# Reading a minibinder interface on the ribonuclease P protein

The starting design was a 63-residue minibinder that laid three strands and nearby loops against its target, the protein component of ribonuclease P from Pseudomonadota.

Target sequence: MSQKFPKSARLLNAHDYSQVFNNCSIRAGSTAGTVLALPVSDDRSRLGIIVAKKNVRLATDRNRIKRLVREYFRNHPLSASMSLVFMAKRGAGTLSNADVTGDLDRLWRKLNHKHPQIRFENDQ

Starting design: DDDNFRVYNLMMTVPEDKVDEAKEYMKNKFKEKGIITDETEPDAEIFPAEDDGKVEVILYVLQ

On the binder's strands, V7, F47, I58 and Y60 faced a largely nonpolar surface that included target A14, Y17, F21, L36 and I50. In the binder's N-terminal loop, F5 lay along the target strand bearing R27, and D3 paired with target K110 and K114.

All structures and binding effects here were computed, not measured. Each trial mutated the binder and was compared with the parent, the best design up to that point.

## 1. I58->L

The predicted effect of I58->L was strongly positive. On the third strand, isoleucine had touched target A14 and F21, whereas leucine lay against target Y17 and F21. Leucine branches farther from the backbone, which may have suited those two aromatic rings. This variant became the parent.

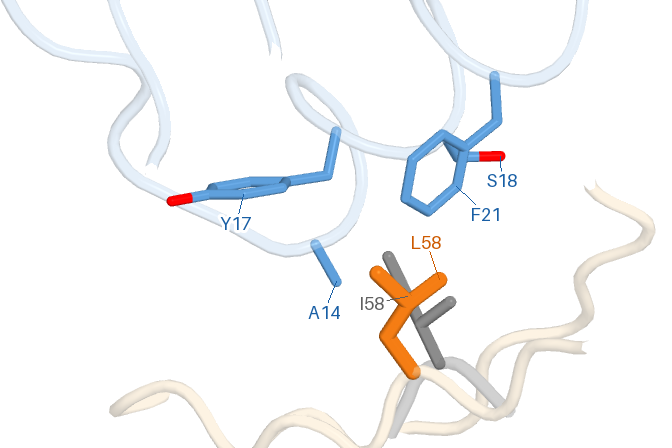
I58->L beside target A14, Y17 and F21, with the old side chain gray, the new one orange and target residues blue. Throughout, dashed lines are the polar contacts of just the one model drawn; the text follows the consensus of the predictions, so the two can differ.

## 2. E56->L

E56->L ranked far worse and was dropped. Both side chains reached target A14 from the third strand, but only glutamate could hydrogen-bond to its backbone. Binder N9 also lost its hydrogen bonds to target S18 and N22, suggesting that the glutamate helped position the sheet against this helix.

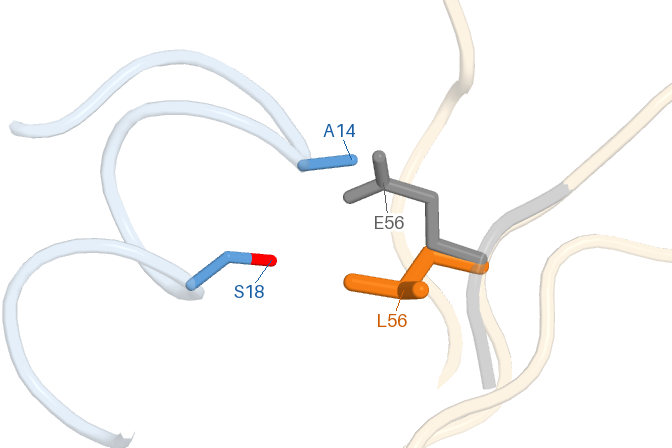
E56->L near target A14 and S18, with the old binder laid onto the new pose.

## 3. D3->N + F47->I

D3->N + F47->I was predicted to be severely damaging. In the parent, D3 formed salt bridges with target K110 and K114, while F47, on the second strand, covered target L12, N13, A14 and Y17. The variant could not be placed reliably, and losing the charge, the ring or both could have been responsible.

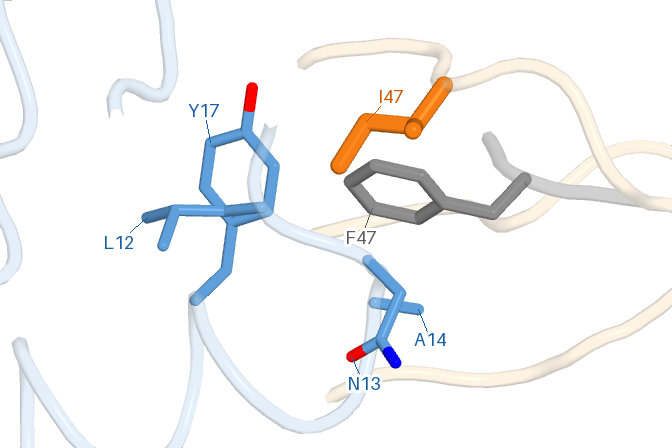
F47->I with target L12, N13, A14 and Y17.

## 4. M11->S

M11->S was predicted to be neutral, so the parent stayed. Methionine on the first strand had rested against target A14 and H15, while serine only grazed A14. The long side chain apparently contributed little. Binder D3 also lost some contacts, including its salt bridge to target K110, at no evident net cost.

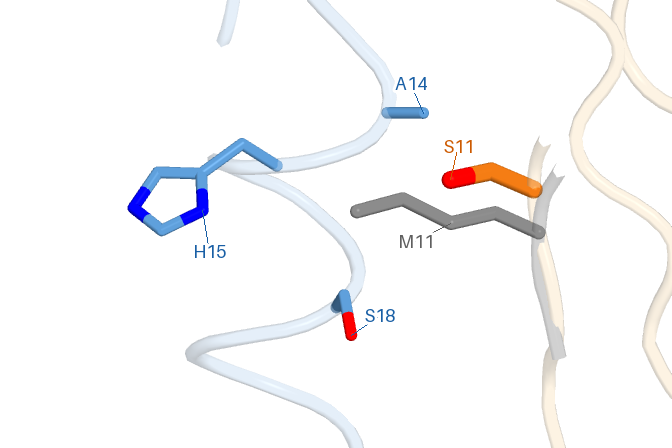
M11->S with target A14, H15 and S18.

## 5. F47->V

With F47->V, the modelled interface deteriorated sharply, and no dependable pose emerged. Valine was probably too small to replace a ring spanning target L12, N13, A14 and Y17. Here a mutation at position 47 did the damage alone, even though the side chain remained hydrophobic.

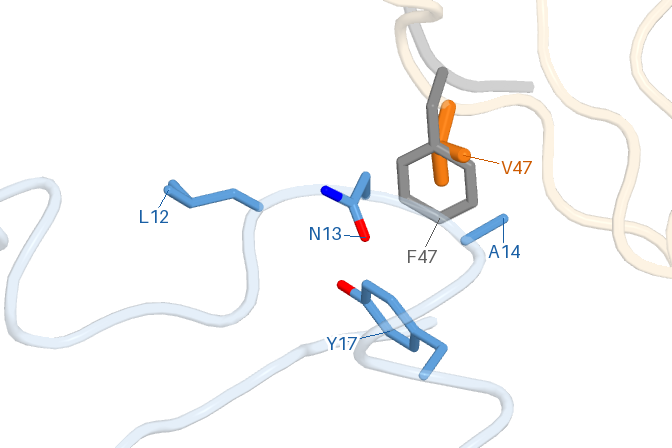
F47->V with target L12, N13, A14 and Y17.

## 6. D43->Y

D43->Y ranked about level with the parent and was not kept. The second-strand aspartate had formed a salt bridge with target K54. Tyrosine instead lay against target A52, K54 and N55 and hydrogen-bonded to N55, perhaps making up for the lost charge pair.

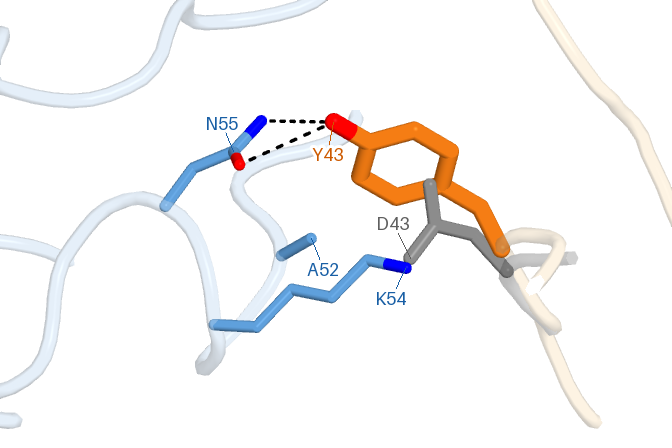
D43->Y with target A52, K54 and N55.

## 7. Y60->R

Y60->R had a strongly negative predicted effect. From the third strand, arginine reached the same target residues as tyrosine, F21, I50 and M87, although binder L58 lost touch with target Y17. Having the same neighbors need not mean an equal fit: this nonpolar patch probably suited an aromatic ring better than a flexible, charged chain.

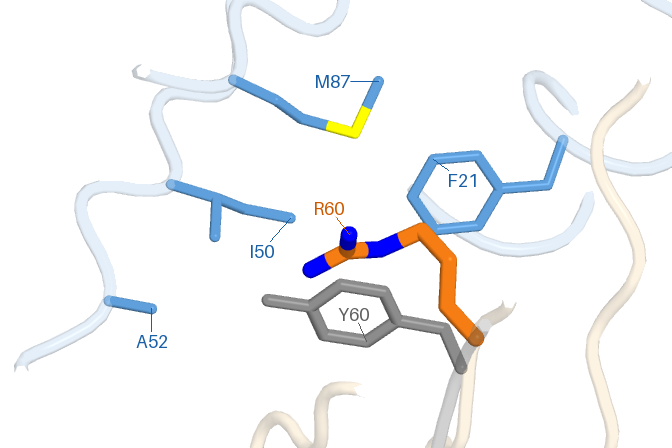
Y60->R with target F21, I50 and M87.

## 8. D2->E

D2->E was predicted to be beneficial and was carried forward. This loop position stayed against target G29, but exchanged a salt bridge to target K89 for bridges to target R106 and K110. The extra methylene plausibly brought the same negative charge within reach of the basic helix.

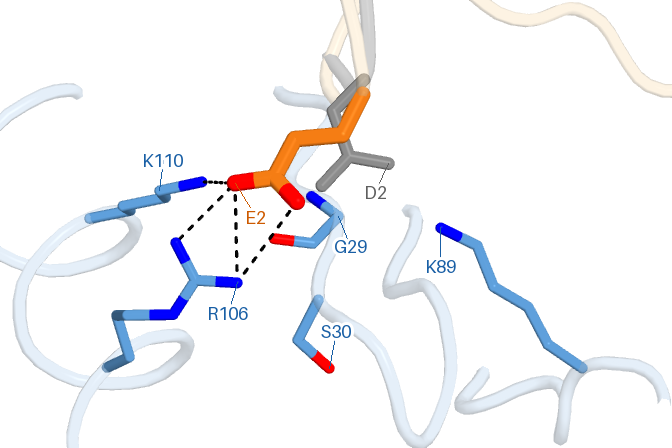
D2->E with target G29, K89, R106 and K110.

## 9. F47->Y + Y60->S

F47->Y + Y60->S ranked far below the parent. It added a hydroxyl to the ring facing target L12, N13, A14 and Y17, and removed the ring facing target F21, I50 and M87. No trustworthy pose was obtained, and the pairing left open whether tyrosine alone would be tolerated at position 47.

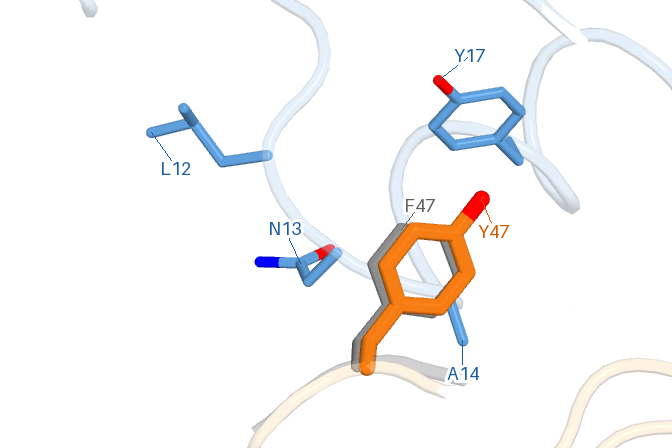
F47->Y near target L12, N13, A14 and Y17, with the variant laid onto the earlier design's pose.

## 10. F5->W

F5->W was predicted to be deleterious. Tryptophan preserved the backbone hydrogen bond to target R27 and the contacts with target R27, T34 and L36, but not A28. Binder E2 also lost its hold on target G29, R106 and K110, so the larger ring may have displaced the loop.

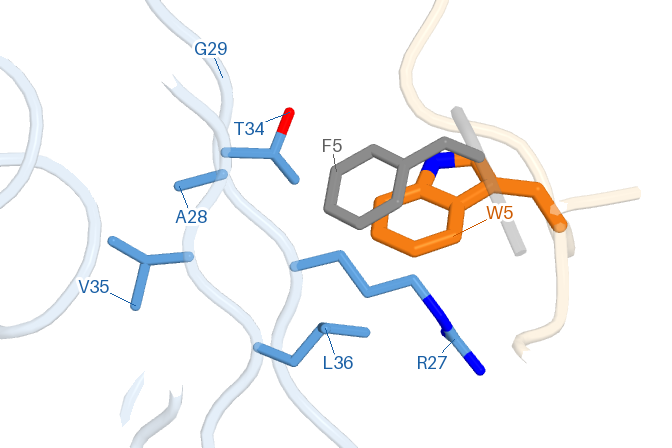
F5->W with target R27, A28, T34 and L36.

## 11. M11->P + E45->L

The modelled interface improved with M11->P + E45->L, and both mutations entered the parent. Proline only brushed target A14 and S18, where methionine had leaned on target A14 and H15. On the second strand, leucine kept glutamate's contact with target I50 and added target Y17. Nearby, binder L58 gained contact with target A14 and F21, while binder Y60 lost F21. Better nonpolar coverage by L45 was a plausible explanation, but neither mutation was tested alone.

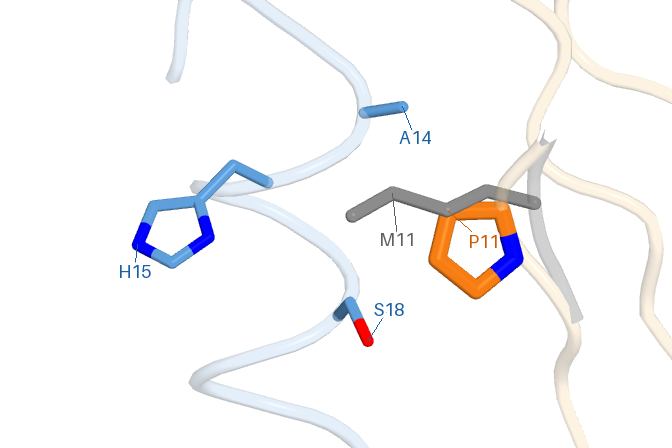
M11->P with target A14, H15 and S18.

## 12. L45->I + Y60->N

L45->I + Y60->N was predicted to be highly deleterious. Isoleucine retained leucine's contacts with target Y17 and I50, but asparagine touched target F21 instead of I50 and M87. Together with trial 7, this pointed toward loss of the tyrosine, without excluding a cost from isoleucine.

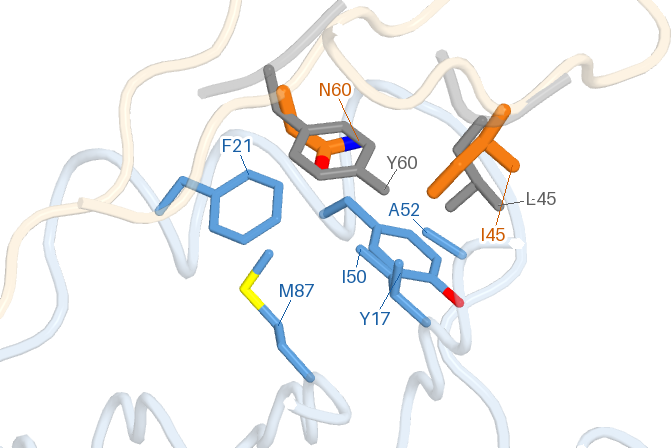
L45->I + Y60->N with target Y17, F21, I50 and M87.

## 13. E41->L

E41->L was predicted to be tolerated, with no clear gain, and the parent stood. This loop residue had made a backbone hydrogen bond to target K54, which leucine scarcely reached. Neither that bond nor the charge appeared to matter much.

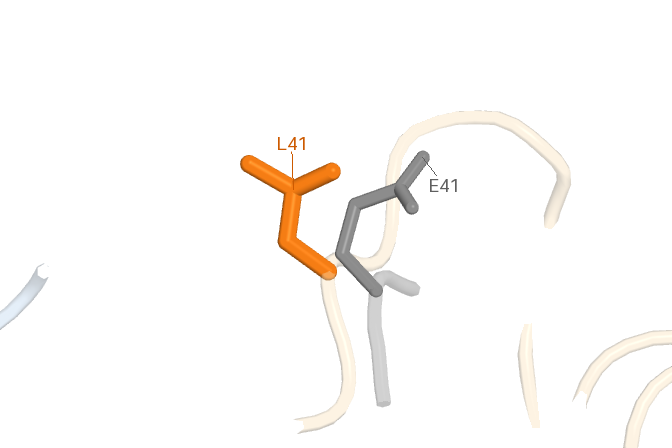
E41->L, with no target residue close enough to be drawn.

## 14. D3->Y

The predicted effect of D3->Y was negative. Tyrosine lay against target A28 and G29 and made a backbone hydrogen bond to target R27. However, it gave up aspartate's salt bridges to target K110 and K114 and its hydrogen bond to the target G29 backbone, while binder E2 lost its bridge to K110. The new contacts seemingly could not replace an acid beside these lysines.

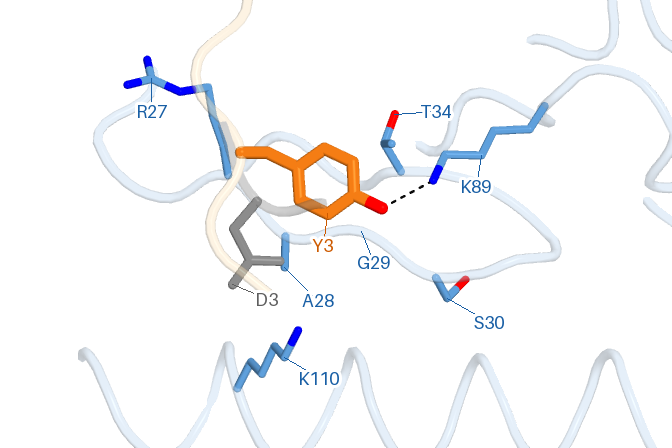
D3->Y with target R27, A28, G29 and K110.

## 15. E2->D + L45->E

E2->D + L45->E, which restored two starting residues, ranked worse. Aspartate kept the salt bridge to target K110 but not R106, and glutamate touched target I50 but not Y17. Binder D3 lost contacts too. The result agreed with trials 8 and 11, though it did not separate the two costs.

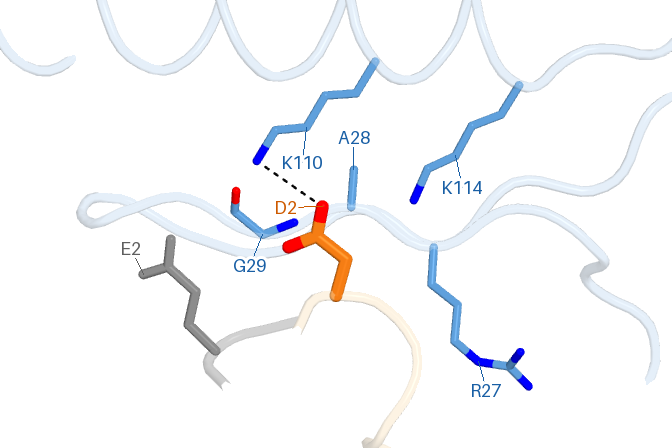
E2->D near target A28, G29 and K110, with the old binder laid onto the new pose.

## 16. F5->G + E41->A

With F5->G + E41->A, the modelled interface deteriorated greatly. Glycine kept only a faint contact with target R27, losing the backbone hydrogen bond and the ring's contacts with target A28, T34 and L36. Binder E2 and D3 also lost interactions, and alanine, no longer bonded to target K54, had no consistent partner. Since E41->L had been neutral, the missing phenylalanine was the likelier cause.

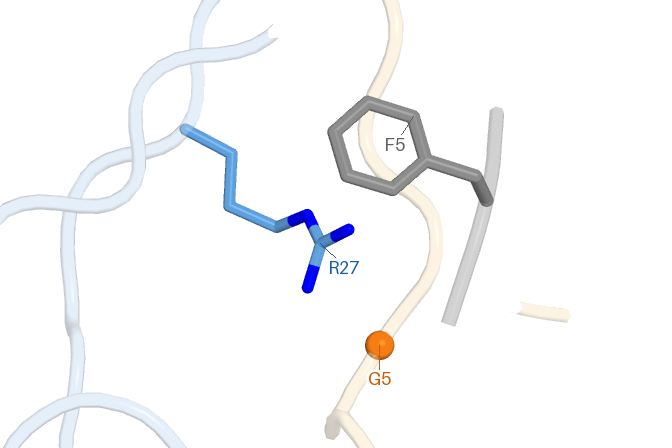
F5->G near target R27, with the old binder laid onto the new pose.

## The final design and what the target wants

The best design came from trial 11. It carried D2->E + M11->P + E45->L + I58->L and ranked far better than the start, with a confidently predicted interface.

Final design: DEDNFRVYNLPMTVPEDKVDEAKEYMKNKFKEKGIITDETEPDALIFPAEDDGKVEVLLYVLQ

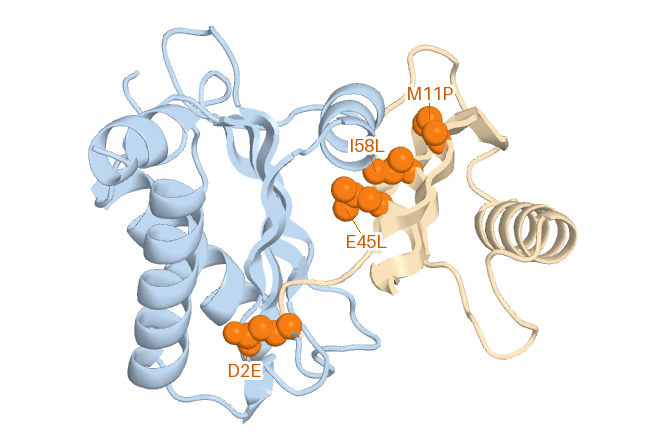
The final complex, with the target pale blue, the binder pale orange and side chains that differ from the start as orange spheres.

The predictions favored a nonpolar sheet face over target A14, Y17, F21, I50 and M87, with aromatic rings at binder positions 47 and 60, leucine at 58 and probably leucine at 45. Beside this patch, they favored binder E56, whose side chain could hydrogen-bond to the target backbone. In the binder's N-terminal loop, they preferred phenylalanine at 5 and the acids E2 and D3, facing target R106, K110 and K114. Binder positions 11, 41 and 43 accepted quite different side chains.

The changes to avoid, by these predictions, were shrinking binder F47, putting a positive charge at 60, enlarging or probably removing the ring at 5, and trading the acids at 3 or 56 for hydrophobic bulk.